# Antibody mutations against an OTUD6B-like deubiquitinase

The target was a deubiquitinase OTUD6B-like protein from Gnathostomata, possibly a single domain of it.

Target sequence: MEGSEDEETEAGGPLQQLVKRQRREKRELQAKIQGMKNAVPKNDKKRRKQLAEEVAKLEAELEQKHKEELKQLKEAMPEQNKVYSLTSA

Starting antibody Fv, numbered sequentially along each chain: VH: EVQLVESGGGLVKPGGSLRLSCAASGFTLRNLLMHWVRQAPGKGLEWVSSIITKLGFTYYADSVKGRFTISRDNSGNSLFLQMNSLRVEDTAVYYCARERRLGPPSPRGELTINWGQGTLVTVSS VL: QSVLTQTPSASGTPGQRVTISCSGSRSNIRANLLYWFQQFPGAAPQLLIYRASKRASGVPARFSGSKSDTSASLAISGLRSEDEAHYYCAAWDVSTGRAVFGGGTKVTVL

The two are predicted to dock like this:
Amino acid sequence: MEGSEDEETEAGGPLQQLVKRQRREKRELQAKIQGMKNAVPKNDKKRRKQLAEEVAKLEAELEQKHKEELKQLKEAMPEQNKVYSLTSA
Amino acid sequence: EVQLVESGGGLVKPGGSLRLSCAASGFTLRNLLMHWVRQAPGKGLEWVSSIITKLGFTYYADSVKGRFTISRDNSGNSLFLQMNSLRVEDTAVYYCARERRLGPPSPRGELTINWGQGTLVTVSS
Amino acid sequence: QSVLTQTPSASGTPGQRVTISCSGSRSNIRANLLYWFQQFPGAAPQLLIYRASKRASGVPARFSGSKSDTSASLAISGLRSEDEAHYYCAAWDVSTGRAVFGGGTKVTVL
Repeated sequence: MEGSEDEETEAGGPLQQLVKRQRREKRELQAKIQGMKNAVPKNDKKRRKQLAEEVAKLEAELEQKHKEELKQLKEAMPEQNKVYSLTSA
Repeated sequence: EVQLVESGGGLVKPGGSLRLSCAASGFTLRNLLMHWVRQAPGKGLEWVSSIITKLGFTYYADSVKGRFTISRDNSGNSLFLQMNSLRVEDTAVYYCARERRLGPPSPRGELTINWGQGTLVTVSS
Repeated sequence: QSVLTQTPSASGTPGQRVTISCSGSRSNIRANLLYWFQQFPGAAPQLLIYRASKRASGVPARFSGSKSDTSASLAISGLRSEDEAHYYCAAWDVSTGRAVFGGGTKVTVL
């Protein structure tokens, strides 16, 4: 039942939309990384080491970006039925 | 304001050499994927070479491997293509192109490609 | 010989919808690293669509892109005479780590 990652026409809540985008960004990064790895000759240890270091930085930067985006969304969203209830006095 | 300006094209005999330049402005030539793409008269676009500017890693189409060398000068904000052993089939307009590197380099999340206006290389006896 | 296969031409009258196809493989189309460029005669190519379906800044909404695992499509709805140009698809090929291009499609407005 795994289709391609289709463009969903129905908007989910802000969290669902953010997670969908973050998943897409991870997939795109991995595709670029895999191409870069495949383009470096296996016997070129220097370039493979340099690439591995850059890949680690790219993955860490994306992970940090995604963590910050989730934190900012959580801080912007009111609690459903506590401090931000419309029925509060 | 992002601009890429190619230069160094001209008429050359088969077996000759040319060095193309691409001057970049409106951005720094660091942490980018840069390309040379050519277009023979009346034909489509053909990828020629790429460089990951941070790493200095270079990639070439099979048709030019061993004859062409891509390089960059990050401090001078320029991209180069050294073309040796030129053949008639290398006749084309040569474009440089900027591609933002993969990953989260931009808060807007937009991936873009910018093209220069091209420089004509004619290889003819 | 283009790695990505495009039909060489397409045509329509003003107001019609024209669809351009780009056939490749899972190693180049499946990832969302696919672009469409528009090129007018005598001019450099310009980015039209990135990530297979996102319009570049300033591109009218009548241009749309989509893809499957092995093919991509560019649709032009409400065709106008100013849309007469060559259209190229391009993609990152994961198996080789190279950019690959289609052969181009000339769109003619009748």

All structures and mutation effects here were computed by a predictive model, not measured.

## CDR-H2, CDR-H3 and the light-chain loops

The first design combined heavy-chain Lys54Arg + light-chain Val94Ser. Lys54 formed a salt bridge with target Glu54 but lay near target Lys57, while Val94 rested on target Ala31 and Gln34 and hydrogen-bonded through its backbone to Asn38. Relative to the start, the predicted effect was negative. No reliable pose emerged, leaving the cause unclear.

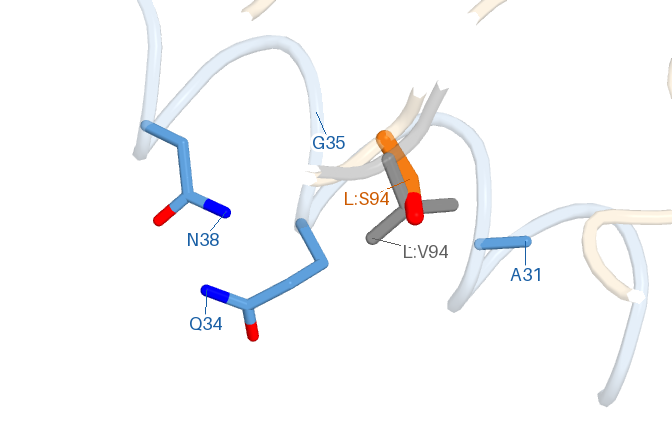
Light-chain Val94Ser overlaid on the earlier pose, with the old side chain gray, the new one orange, and target residues, including Ala31, Gln34 and Asn38, blue. Here and below, any dashes link polar atoms that lie close in one sampled model; the text follows the consensus of the predictions, so the two can differ.

Next came heavy-chain Leu102Ala + light-chain Gly97Asp. Leu102 only grazed target Leu29 and Leu58, as Gly97 did target Gly35 and Ala39. This pair had a negative predicted effect. The model could not place the antibody with confidence; lost hydrophobic surface or crowding by the aspartate might have been responsible.

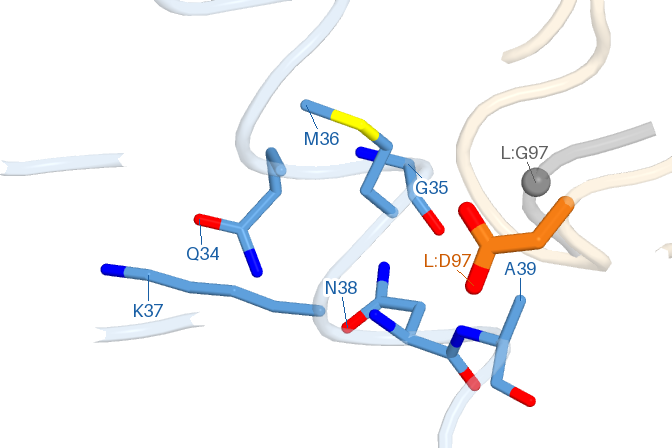
Light-chain Gly97Asp overlaid on the earlier pose, near target Gly35 and Ala39.

Heavy-chain Leu102Glu + light-chain Ser53Phe changed the same leucine and a serine that brushed target Glu7. The effect was predicted to be negative. The pose was uncertain, but a carboxylate would plausibly be a poor partner for the target's leucines.

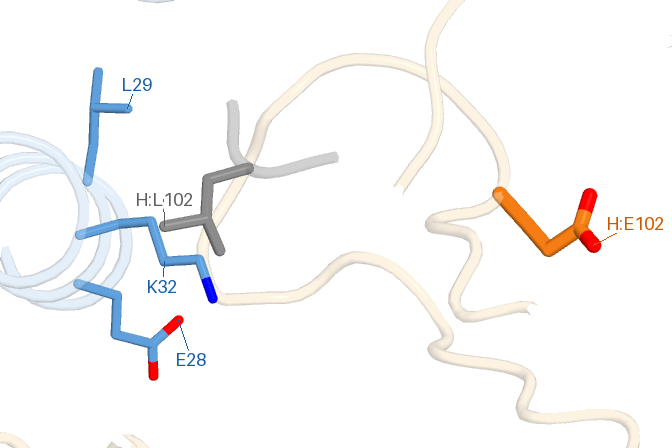
Heavy-chain Leu102Glu overlaid on the earlier pose, near target Glu28, Leu29 and Lys32.

In heavy-chain Phe57Trp + light-chain Arg51Leu, the original phenylalanine lay against target Val40, Arg47 and Gln50. The arginine made a salt bridge with target Glu28, close to the like charge of Arg24. A strongly negative effect was predicted, and the start remained the best design so far. With no dependable pose, the larger ring and the lost charge pair were both suspects.

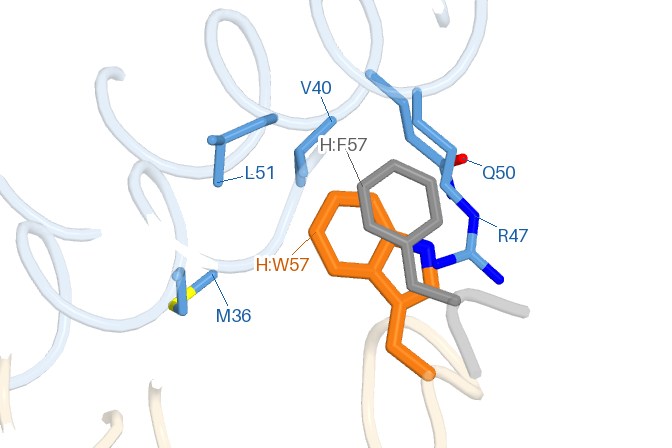
Heavy-chain Phe57Trp with target Val40, Arg47, Gln50 and Leu51.

Heavy-chain Arg101Leu + light-chain Arg98His replaced arginines that had no stable contact with the target. The predicted effect was positive, and this became the best design so far. In a shifted pose, Leu101 settled against target Lys32, Met36 and Leu58, while His98 still made no steady contact. Heavy-chain Asn31 gained a hydrogen bond to target Glu61, and heavy-chain Lys54 lost its salt bridge. Leucine probably suited the greasy surface of methionine, leucine and the lysine stem, although the histidine may also have contributed.

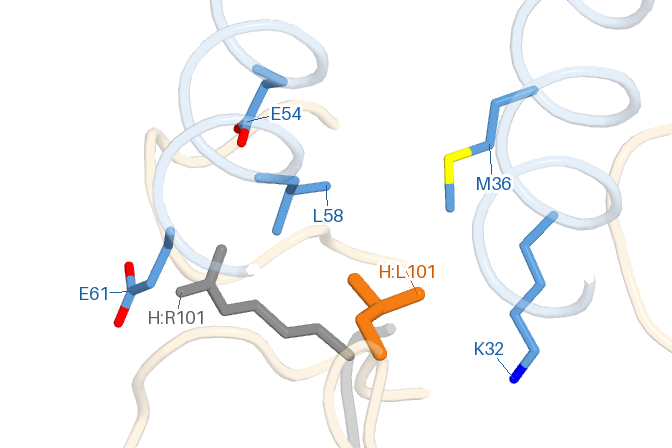
Heavy-chain Arg101Leu with target Lys32, Met36 and Leu58.

On that background came heavy-chain Leu102Phe + light-chain Gly97Tyr. Leu102 now nestled against target Leu29, Glu61 and Leu62, and Gly97 shared a backbone-to-backbone hydrogen bond with target Gly35. The predicted effect was large and negative. No credible pose remained; either ring may have been too bulky, especially where the backbones met.

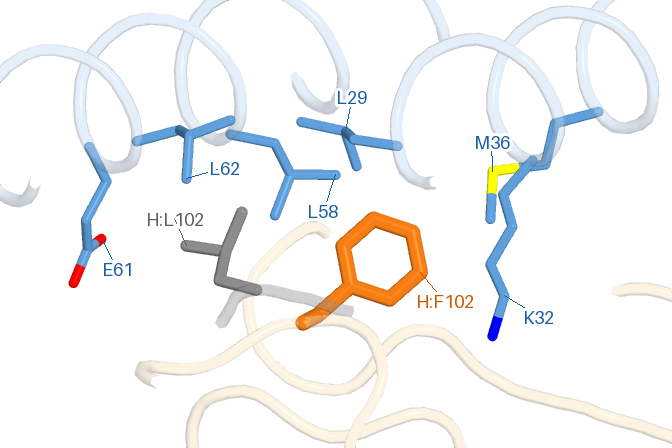
Heavy-chain Leu102Phe overlaid on the earlier pose, near target Leu29, Glu61 and Leu62.

## The CDR-H2 turn and the CDR-L3 backbone

Heavy-chain Gly56Tyr + Phe57Met altered neighbours whose backbones both hydrogen-bonded to target Glu54. Phe57 also covered target Val40, Arg47, Gln50, Leu51 and Glu54. Against the best design so far, the predicted effect was negative. Tyr56 found no steady partner, Met57 reached only Gln50 and Leu51, and their bonds to Glu54 disappeared. The turn may have needed glycine's flexibility, the broad phenyl ring, or both.

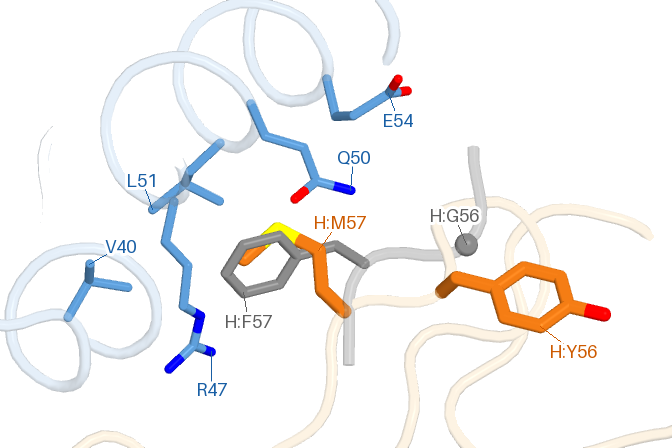
Heavy-chain Gly56Tyr + Phe57Met with target Val40, Arg47, Gln50, Leu51 and Glu54.

The following design carried heavy-chain Leu55Lys + light-chain Thr96Tyr + Gly97Leu. Leu55 lay along target Glu53, Glu54 and Lys57, with a backbone bond to Glu54. Thr96 skimmed target Gly35 and Ala39, and Gly97 bonded to Gly35. Together the mutations had a sharply negative predicted effect. The placement became unreliable, perhaps because larger side chains held CDR-L3 off the helix.

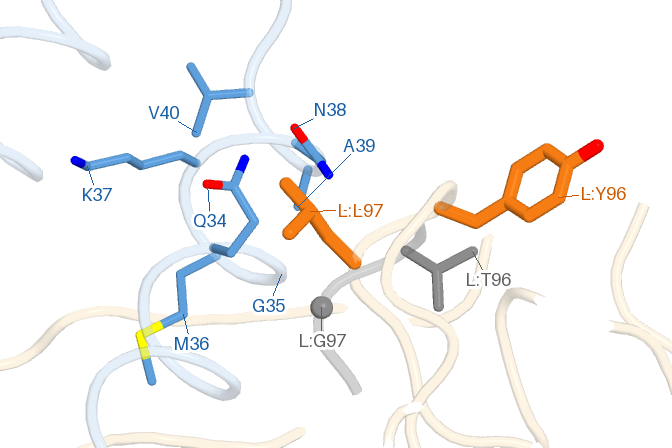
Light-chain Thr96Tyr + Gly97Leu overlaid on the earlier pose, near target Gly35, Asn38 and Ala39.

Light-chain Asp93Tyr + Gly97Leu paired that same glycine mutation with one at an aspartate in only glancing contact with target Gly35. The predicted effect was again strongly negative. No pose was trustworthy, and the recurrence cast suspicion on Leu97 without isolating it.

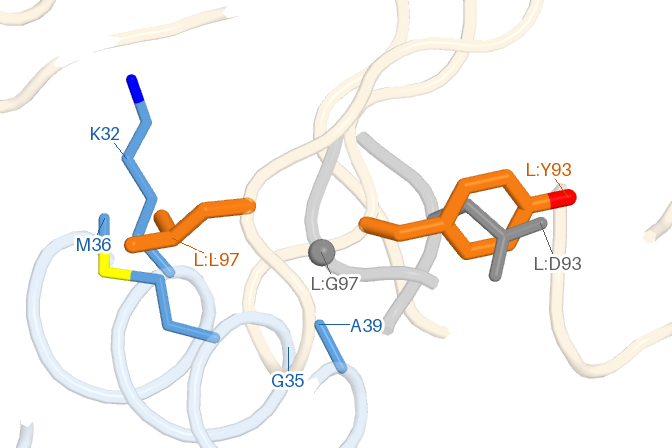
Light-chain Asp93Tyr + Gly97Leu overlaid on the earlier pose, near target Lys32, Gly35 and Met36.

Light-chain Asn32Arg + Gly97Thr changed an asparagine hydrogen-bonded to target Asp6, along with the glycine facing target Gly35. The model predicted a large negative effect. It gave no firm pose, but even threonine may have been too big at position 97, or the arginine may have been repelled by target Arg24 and Arg27.

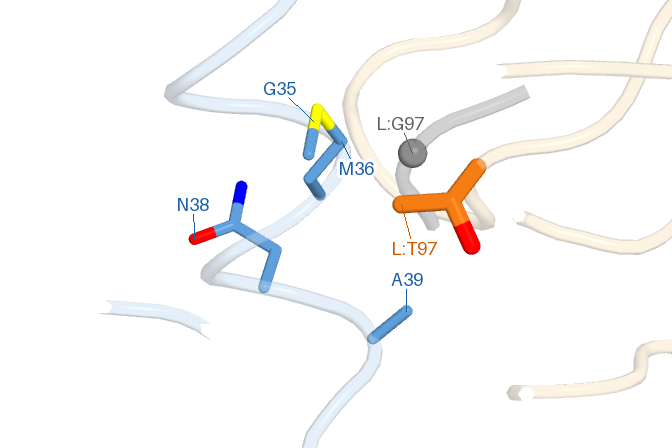
Light-chain Gly97Thr with target Gly35, Met36, Asn38 and Ala39.

Heavy-chain Phe57Trp + light-chain Ser95Arg revisited the phenylalanine spanning target Val40, Arg47, Gln50, Leu51 and Glu54, together with a serine that lightly touched target Asn38 and Ala39. The predicted effect came out negative. The pose shifted, and Trp57 kept the other partners but lost Glu54, while Arg95 merely brushed Asn38. Heavy-chain Asn31 also lost its bond to target Glu61. The larger indole may have nudged the loop out of register.

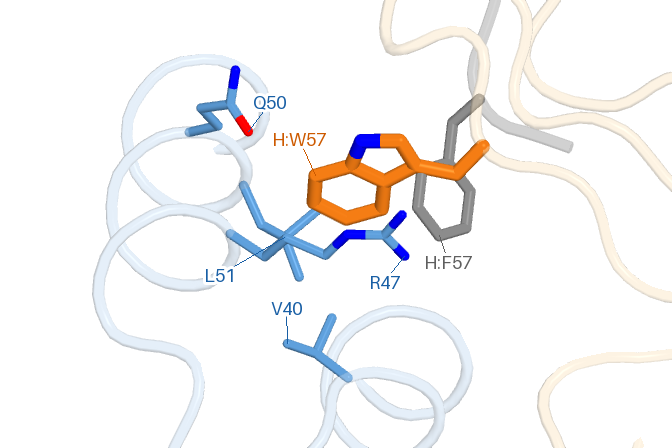
Heavy-chain Phe57Trp with target Val40, Arg47, Gln50 and Leu51, the earlier binder overlaid on the new pose.

## The charged contacts

In heavy-chain Arg30Thr + Pro104Leu + light-chain Asp93Gly, the original arginine formed a salt bridge with target Glu61. Pro104 had only marginal contact with target Arg21 and Lys65, as Asp93 did with Gly35. The predicted effect was heavily negative. No convincing pose was found; removing the charge pair or loosening the loops could each explain it.

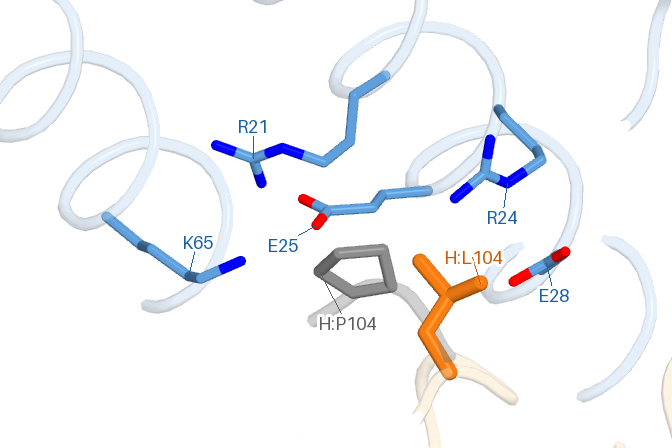
Heavy-chain Pro104Leu overlaid on the earlier pose, near target Arg21, Glu25 and Lys65.

Heavy-chain Glu99Asp + light-chain Asn32Asp shortened a side chain that was salt-bridged to target Lys32 and put a charge on one that bonded to target Asp6. With a positive predicted effect, this became the best design so far. Asp99 kept the salt bridge. Asp32 formed one with target Arg27 and lay against Arg24 and Glu28, despite the latter's like charge. Heavy-chain Arg100 gained a backbone bond to target Lys32, while light-chain Trp92 lost its bond to target Ala31. An acid plausibly suited the arginine-rich patch, but neither mutation was tested alone.

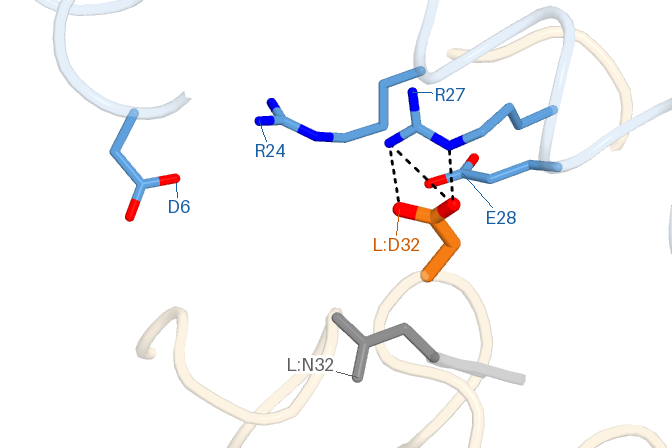
Light-chain Asn32Asp with target Asp6, Arg24, Arg27 and Glu28.

## The surface around target Met36 and Glu54

To this were added heavy-chain Ile52Leu + Lys54Gln + light-chain Val94Pro. Ile52 contacted target Met36, Glu54 and Leu58, and Lys54 now scarcely reached Glu54. Val94 still rested on target Ala31 and Gln34, with its backbone bond to Asn38. The predicted effect was positive, making this the best design so far. Leu52 kept Met36 and Glu54, Gln54 leaned on target Lys57, and Pro94 retained only the Asn38 bond. Heavy-chain Tyr59 gained a hydrogen bond to the backbone of target Met36. A neutral residue beside Lys57 may have avoided repulsion, and proline may have stiffened CDR-L3, though the contributions could not be separated.

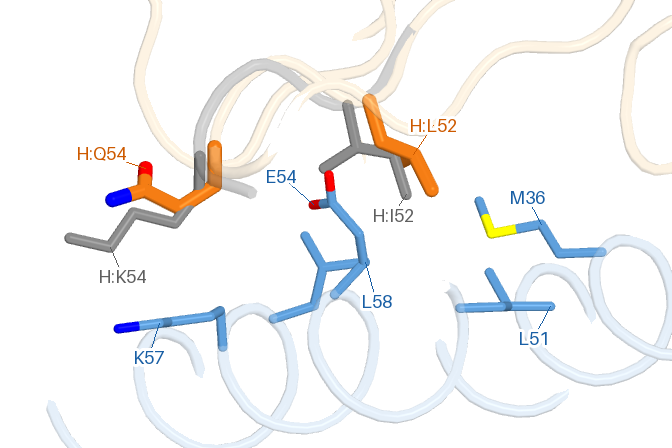
Heavy-chain Ile52Leu + Lys54Gln with target Met36, Glu54, Lys57 and Leu58.

Heavy-chain Leu52Glu + Leu55Pro replaced the leucine on target Met36 and Glu54 and the one along target Glu53, Glu54 and Lys57. A large negative effect was predicted. The pose could not be determined, but Glu52 would likely put acid against acid, and proline lacks the backbone NH that Leu55 probably offered Glu54.

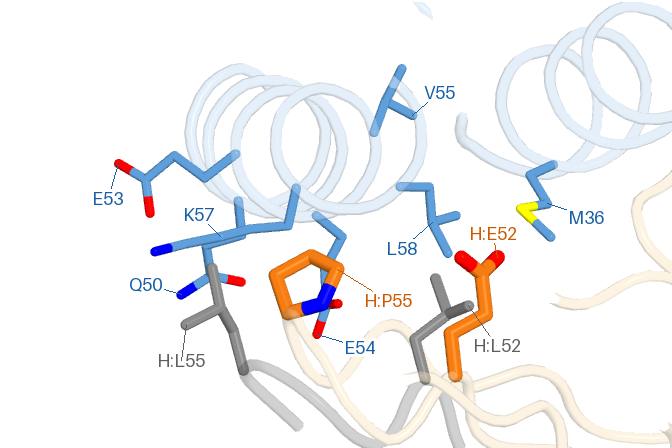
Heavy-chain Leu52Glu + Leu55Pro overlaid on the earlier pose, near target Met36, Glu53, Glu54 and Lys57.

Heavy-chain Tyr59Glu + light-chain Gly97Glu changed the tyrosine that covered target Met36 and Ala39 and bonded to the Met36 backbone, plus the glycine bonded to target Gly35. Here the predicted effect was severely negative. No pose held up, possibly because both carboxylates faced a largely nonpolar stretch of helix.

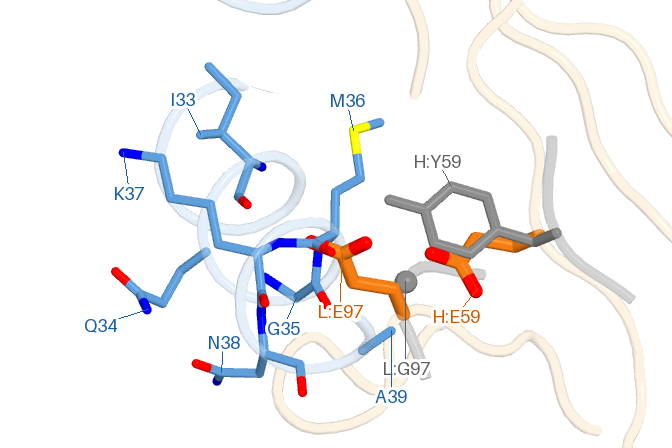
Heavy-chain Tyr59Glu + light-chain Gly97Glu overlaid on the earlier pose, near target Gly35, Met36 and Ala39.

In heavy-chain Gln54Tyr + Leu101Ile, the glutamine had touched target Lys57, and the leucine target Lys32, Met36 and Leu58. The pair's predicted effect was negative. Tyr54 contacted both Glu54 and Lys57, but Ile101 kept only Lys32. Isoleucine branches nearer the backbone and may have been the wrong shape to reach the hydrophobic patch.

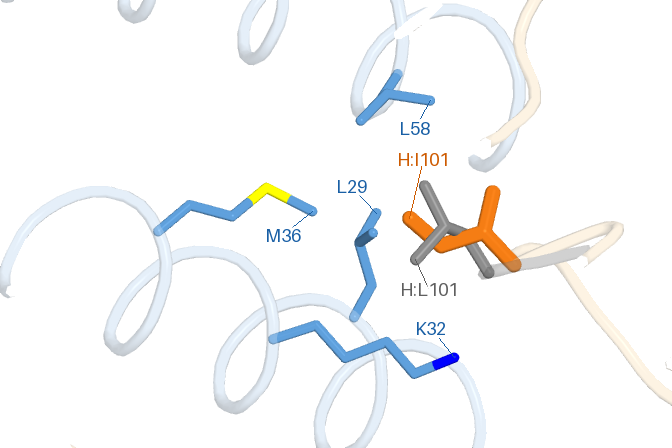
Heavy-chain Leu101Ile with target Leu29, Lys32, Met36 and Leu58.

## What the target wants from a binder

The best design overall carried heavy-chain Ile52Leu + Lys54Gln + Glu99Asp + Arg101Leu and light-chain Asn32Asp + Val94Pro + Arg98His. It was predicted to be far better than the start, with a confidently modelled interface.

Final sequence: VH: EVQLVESGGGLVKPGGSLRLSCAASGFTLRNLLMHWVRQAPGKGLEWVSSILTQLGFTYYADSVKGRFTISRDNSGNSLFLQMNSLRVEDTAVYYCARDRLLGPPSPRGELTINWGQGTLVTVSS VL: QSVLTQTPSASGTPGQRVTISCSGSRSNIRADLLYWFQQFPGAAPQLLIYRASKRASGVPARFSGSKSDTSASLAISGLRSEDEAHYYCAAWDPSTGHAVFGGGTKVTVL

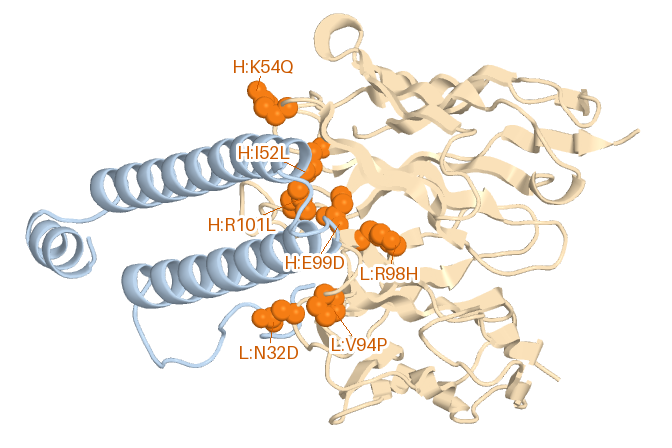
The final complex, with the target pale blue, the binder pale orange and the side chains changed from the start as orange spheres.

The predictions favored a hydrophobic center, with heavy-chain Leu101, Leu52 and Tyr59 and light-chain Trp92 gathered around target Met36. Beside it, heavy-chain Leu102 covered target Leu29 and Leu62, and Phe57 covered Val40, Arg47 and Leu51. Shape seemed to matter, since designs with Ile101, with Ala, Glu or Phe at 102, or with Trp or Met at 57 all fared worse.

They also favored close backbone approaches: heavy-chain Leu55, Gly56 and Phe57 to target Glu54, and light-chain Pro94 and Gly97 to target Asn38 and Gly35. Every design that replaced Gly97 lost its pose, though always alongside other mutations.

Among polar positions, the favored pattern was an acid at heavy-chain 99 for target Lys32, arginine at heavy-chain 30 for target Glu61, and neutral glutamine at heavy-chain 54 beside target Lys57. Light-chain Asp32 was less certain, as its salt bridge to Arg27 did not persist in the final model. On these predictions, a binder should avoid charges in the hydrophobic center, proline at heavy-chain 55, and any side chain at light-chain 97.